# Designing a nanobody against a DUF4154 domain-containing protein

Target, a DUF4154 domain-containing protein from Pseudomonadota: MTGRHARRFWLPALFVLGNAIAAPALSAETGAQSRADAVGQVVMGILSYARWPQQPDVIRLCVVGDPAYANALLDGTASPVGLPVRIGVALPDSSRLAEDCDAVYLGGLNEARRQKVLQHIVGRPVLSIVEDDAECAVGAMFCLDVGPERVRFQVNLDSVTRSGVRINPNVLQLSRRRPSP

Starting nanobody, numbered sequentially along its chain: QVQLVESGGGLVQAGGSLRLSCAASGFIVSFIDMGWYRQAPGKQRELVAAIDISGSTDYGDSVKGRFTISRGNAKNTVYLQMNSLSVEDTAVYYCARLLWIAGTNPFPYLVRYWGQGTQVTVSS

All structures and effects on binding described here are computer predictions, not measurements.

## CDR2 and CDR3 at the interface

Problem 1. With the starting nanobody as the template, what does Ile53→Val in CDR2 do?

Solution. The variant ranks about the same, so the template stays. Valine is one carbon smaller than isoleucine but still rests against target Val58 and Arg86, suggesting that the extra carbon adds little.

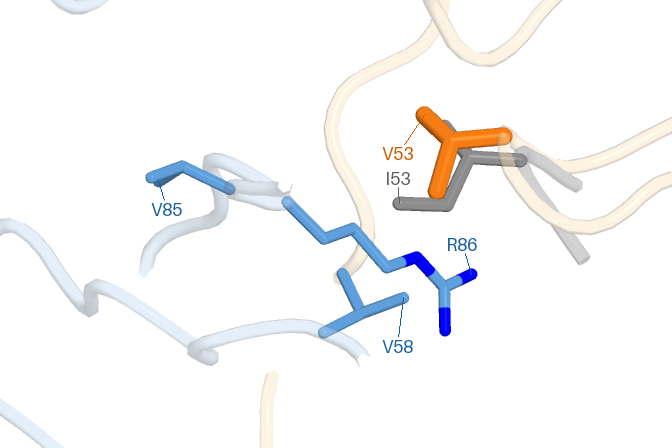
Ile53→Val beside target Val58 and Arg86, with the old side chain gray, the new one orange and target residues blue. These views use one predicted model apiece and draw its polar contacts as dashes; the discussion ignores those that don't recur across predictions.

Problem 2. How does Trp100→Gln in CDR3 fare?

Solution. It is predicted to bind worse and is dropped. Tryptophan lies across target Arg60, Cys62, Arg86, Gly88 and Asp100. Glutamine keeps the backbone hydrogen bond to target Val89 and adds a bond to Arg86, but packs against Arg86 alone. The polar contact probably cannot replace a broad aromatic face.

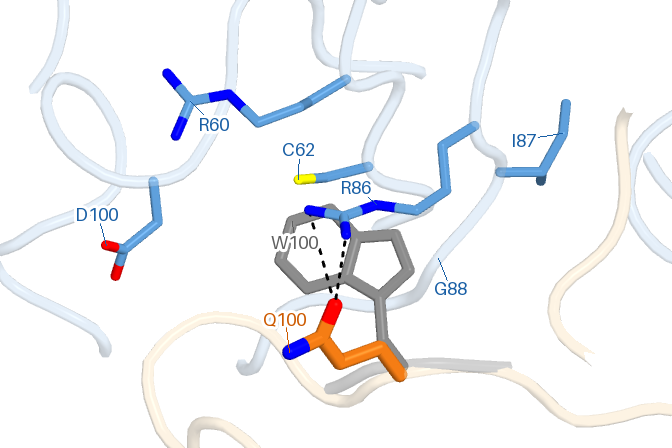
Trp100→Gln among target Arg60, Cys62, Arg86, Gly88 and Asp100.

Problem 3. What follows from Arg112→His in CDR3?

Solution. The design ranks lower and is set aside. Arginine hydrogen-bonds to target Asn71 and forms a salt bridge with Asp75. Histidine touches target Leu74 and Asp75 but makes neither bond, probably because it is shorter and mostly uncharged.

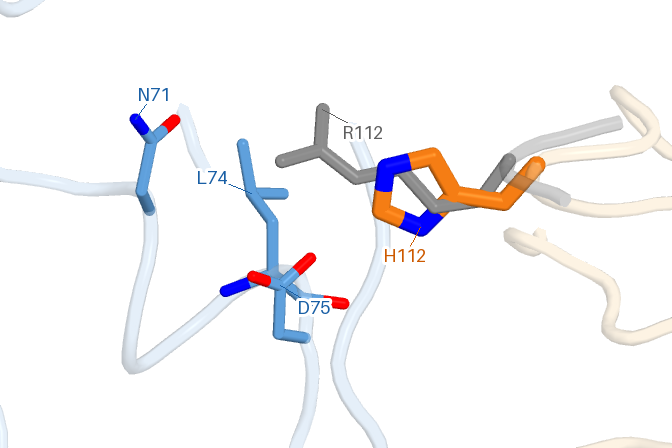
Arg112→His beside target Asn71, Leu74 and Asp75.

Problem 4. What is the effect of Gly103→Arg in CDR3?

Solution. It is expected to reduce affinity, so glycine stays. The glycine backbone hydrogen-bonds to target Asp100, whereas arginine only grazes that residue despite its complementary charge. The loop may need glycine's flexibility to place the bond.

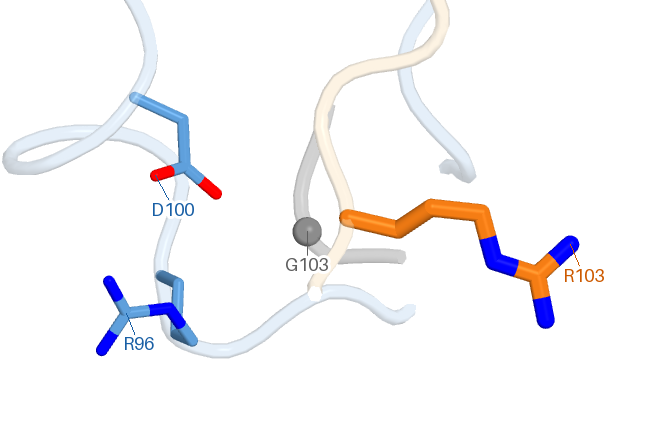
Gly103→Arg near target Arg96 and Asp100.

Problem 5. How does Gly26→Asp + Gly103→Leu + Tyr113→Ala, spanning CDR1 and CDR3, compare with the template?

Solution. It is a far poorer predicted binder and is discarded. In the template, Gly26 brushes target Thr77, Gly103 bonds to target Asp100, and Tyr113 bonds to and leans on target Asp75. The variant cannot be placed reliably on the target, so its contacts are unknown and no single substitution can be blamed.

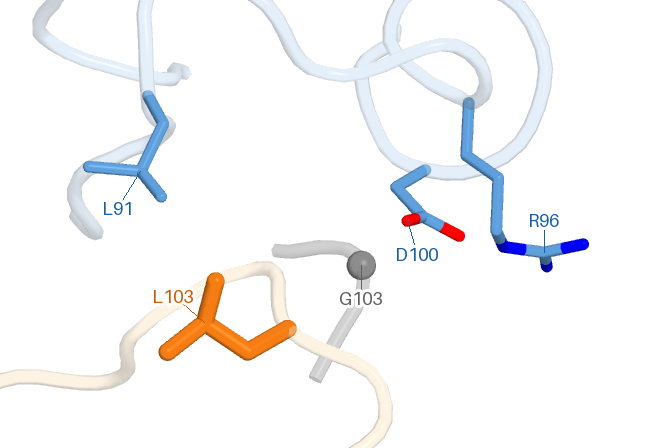
Gly103→Leu near target Leu91, Arg96 and Asp100.

Problem 6. What does Asp52→Thr in CDR2 do?

Solution. The variant ranks higher and becomes the template. Aspartate hardly meets target Arg86, while threonine packs against it, so a snug fit may matter more here than opposite charge. Binder Phe31 also gains contact with target Pro80, and binder Trp100 with target Ile87. Binder Ile28 leaves target Thr77 and Ser79, but it does so in trials 2 to 4 too, so that loss does not explain the outcomes.

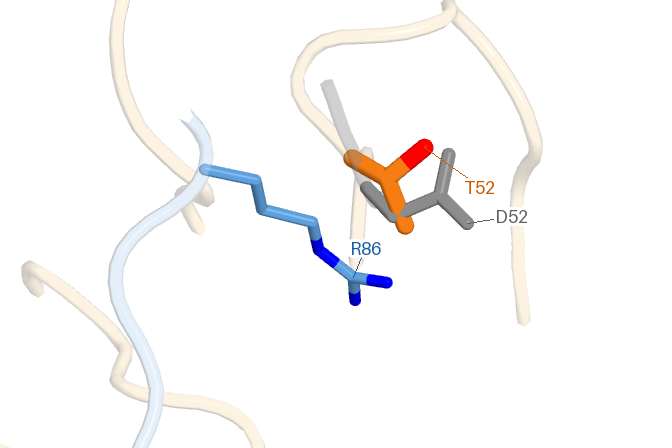
Asp52→Thr beside target Arg86.

Problem 7. How does Trp100→Phe in CDR3 fare?

Solution. It is predicted to bind better and is carried forward. Phenylalanine covers the same target residues, Arg60, Cys62, Arg86, Ile87 and Gly88, keeps the backbone bond to Val89, and adds one to Ile87. The smaller ring may let the loop pair more closely with this target strand while preserving the packing that glutamine loses.

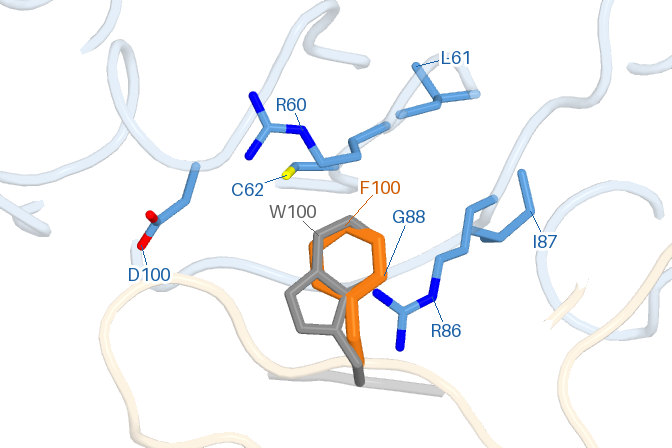
Trp100→Phe among target Arg60, Cys62, Arg86, Ile87 and Gly88.

Problem 8. What follows from Tyr113→His in CDR3?

Solution. By the model, this design is less likely to bind, and tyrosine stays. Both rings touch target Asp75, but only tyrosine hydrogen-bonds to its backbone, perhaps thanks to its longer reach. Binder Phe31 also loses contact with target Pro80.

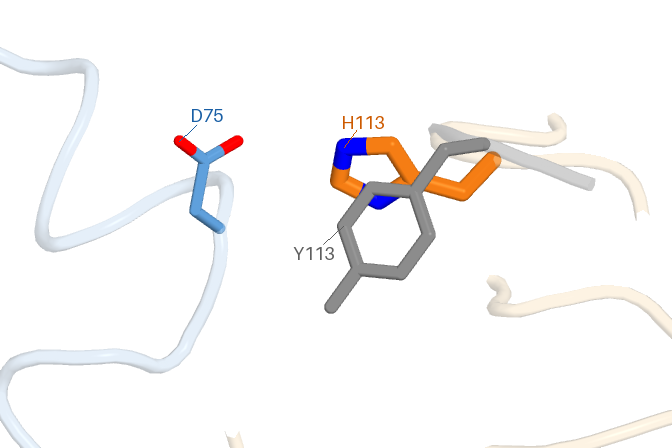
Tyr113→His beside target Asp75.

Problem 9. What is the effect of Phe100→Trp + Asn105→Gly + Leu110→Glu, all in CDR3?

Solution. The combination ranks far lower and is dropped. Tryptophan still hydrogen-bonds to target Ile87, but no longer backbone to backbone. Leucine at binder position 110 packs against target Val89, which glutamate scarcely touches, plausibly because a charge suits that nonpolar spot poorly. Neither residue at binder position 105 holds a lasting target contact. Trial 7 suggests that tryptophan contributes to the loss, though the shares cannot be separated.

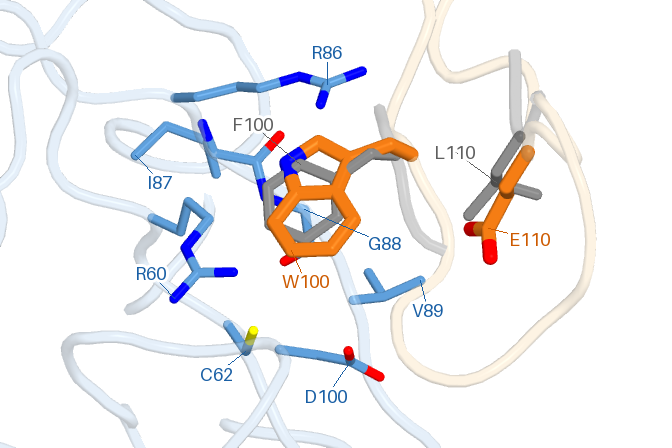
Phe100→Trp + Leu110→Glu near target Arg60, Cys62, Arg86, Ile87 and Val89.

## CDR1 and its neighbouring loops

Problem 10. What does Asp33→Lys in CDR1 do?

Solution. It is expected to reduce affinity sharply and is rejected. Aspartate forms a salt bridge with target Arg86, while lysine finds no stable partner, probably because like charges repel. Binder Phe31, Thr52 and Ile53 also lose their contacts with target Pro80, Arg86 and Pro84, respectively.

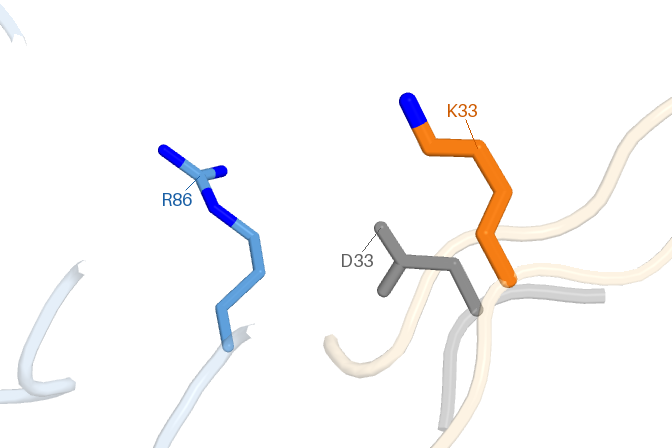
Asp33→Lys near target Arg86.

Problem 11. How does Phe31→Tyr in CDR1 compare with the template?

Solution. Predicted binding is essentially unchanged, and phenylalanine stays. Either ring sits against target Pro80, and the added hydroxyl appears to contribute little.

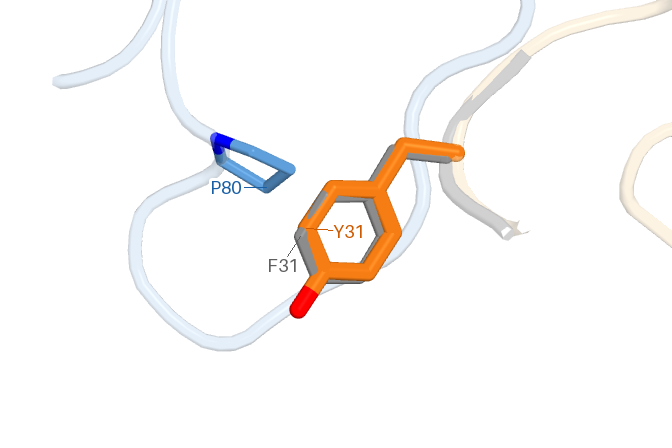
Phe31→Tyr beside target Pro80.

Problem 12. What follows from Ile53→Val + Arg97→Leu + Ala102→Pro, across CDR2 and CDR3?

Solution. The result is a better predicted binder and becomes the template. Binder Val53 keeps contact with target Arg86 but lets go of Val58 and Pro84. Binder Leu97 gives up arginine's hydrogen bonds to the backbone of target Leu73 and Leu74, and only skims Leu74 and Asp75. Binder Pro102, lacking a backbone NH, loses alanine's bond to target Val89 but extends its packing from Ala90 to Asp100 and Cys101.

Elsewhere, binder Val2 meets target Asp75, and target Gly76 gains packing from binder Phe27 and a backbone bond from Ile28. Proline's wider contact and rigidity may outweigh the lost bonds, but this trial isolates none of the substitutions.

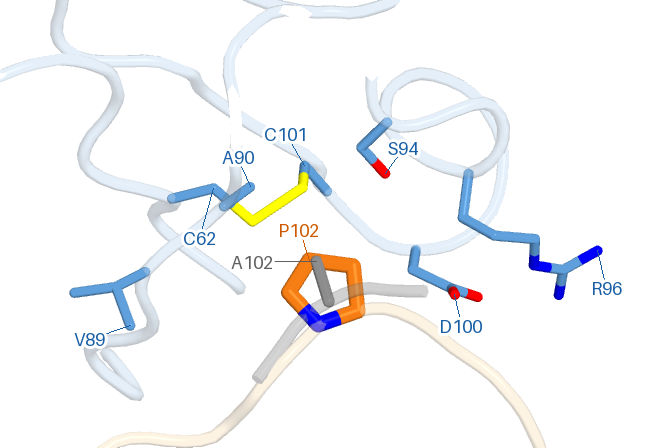
Ala102→Pro among target Val89, Ala90, Asp100 and Cys101.

Problem 13. How does Gly26→Asn + Phe31→Leu + Arg112→Val, in CDR1 and CDR3, fare?

Solution. It is far less likely to bind, by the model, and is discarded. In the template, Gly26 lightly touches target Thr77, Phe31 spans the target loop from Gly76 to Pro80, and Arg112 bonds to target Asn71, Leu74 and Asp75. The variant has no dependable binding arrangement to inspect. Trial 3 makes the loss of arginine a plausible cause, but the other substitutions may matter too.

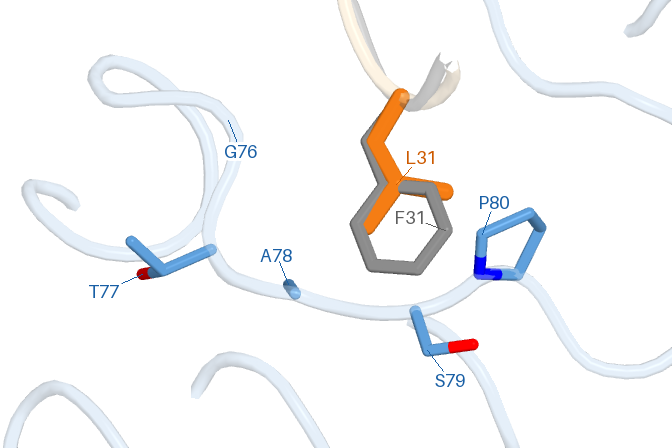
Phe31→Leu beside target Gly76 to Pro80, with the variant laid onto the template's pose.

## Along the target strand from Arg86 to Val89

Problem 14. What is the effect of Thr52→Asp + Leu97→Arg + Phe100→Trp, which restores starting residues in CDR2 and CDR3?

Solution. The variant is predicted to bind much worse, so the template stands. Binder Arg97 regains a bond to the backbone of target Leu74, but binder Asp52 makes little contact with target Arg86, and binder Trp100 loses both packing and backbone pairing with target Ile87. CDR1 also sheds contacts with target Gly76 and Thr77. This agrees with trials 6 and 7 while leaving the role of position 97 unresolved.

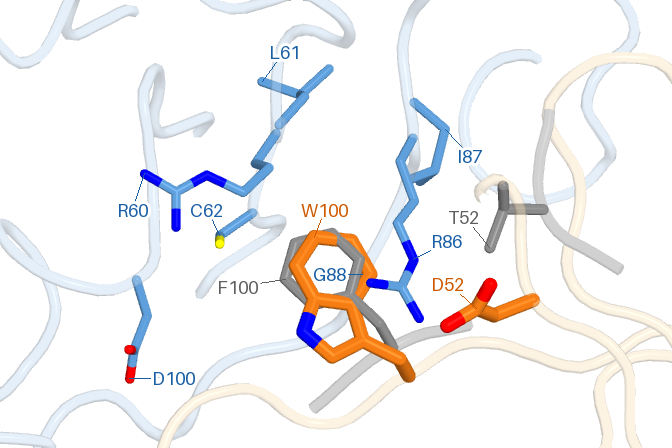
Phe100→Trp + Thr52→Asp near target Arg60, Cys62, Arg86 and Ile87.

Problem 15. What does Leu110→His in CDR3 do?

Solution. It ranks roughly level with the template, and leucine stays. Histidine preserves the packing against target Val89 that glutamate loses in trial 9, so the position seems to accept different, largely neutral side chains. A new contact between binder Pro102 and target Cys62 brings no evident gain.

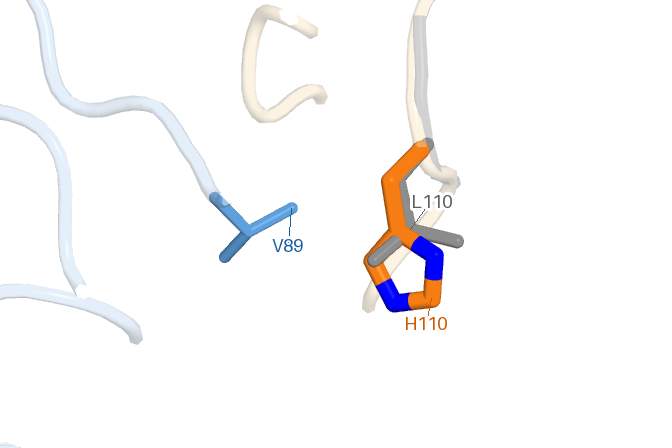
Leu110→His beside target Val89.

## The whole interface

The best design comes from trial 12 and carries Asp52→Thr + Ile53→Val + Arg97→Leu + Trp100→Phe + Ala102→Pro. It ranks far higher than the starting nanobody, and its interface is predicted with confidence.

Final sequence: QVQLVESGGGLVQAGGSLRLSCAASGFIVSFIDMGWYRQAPGKQRELVAAITVSGSTDYGDSVKGRFTISRGNAKNTVYLQMNSLSVEDTAVYYCALLLFIPGTNPFPYLVRYWGQGTQVTVSS

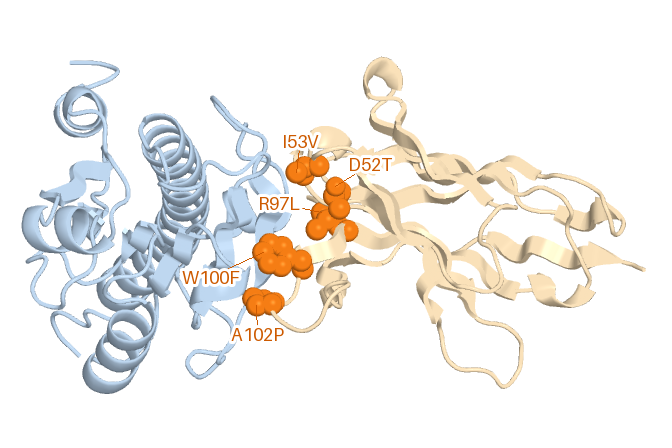
The final complex, with the target pale blue, the binder pale orange and side chains that differ from the start as orange spheres.

The predictions favor a CDR3 that pairs its backbone with target Ile87 and Val89. Phenylalanine serves at binder position 100 better than tryptophan, which in turn outranks glutamine. Nearby, binder Leu99 and Pro102 supply nonpolar packing, position 110 accepts leucine or histidine, and Gly103 offers its backbone to target Asp100.

Around target Arg86, they favor a binder with a negative charge at position 33, threonine at 52, and either valine or isoleucine at 53. Binder Arg112 and Tyr113 provide long, hydrogen-bonding side chains for the target helix around Asp75, while an aromatic ring at position 31 rests on target Pro80.

The models argue against a positive charge at binder position 33, histidine at 112 or 113, and bulky replacements for Gly103. Glutamate at 110 is also suspect, though it is tried only in combination.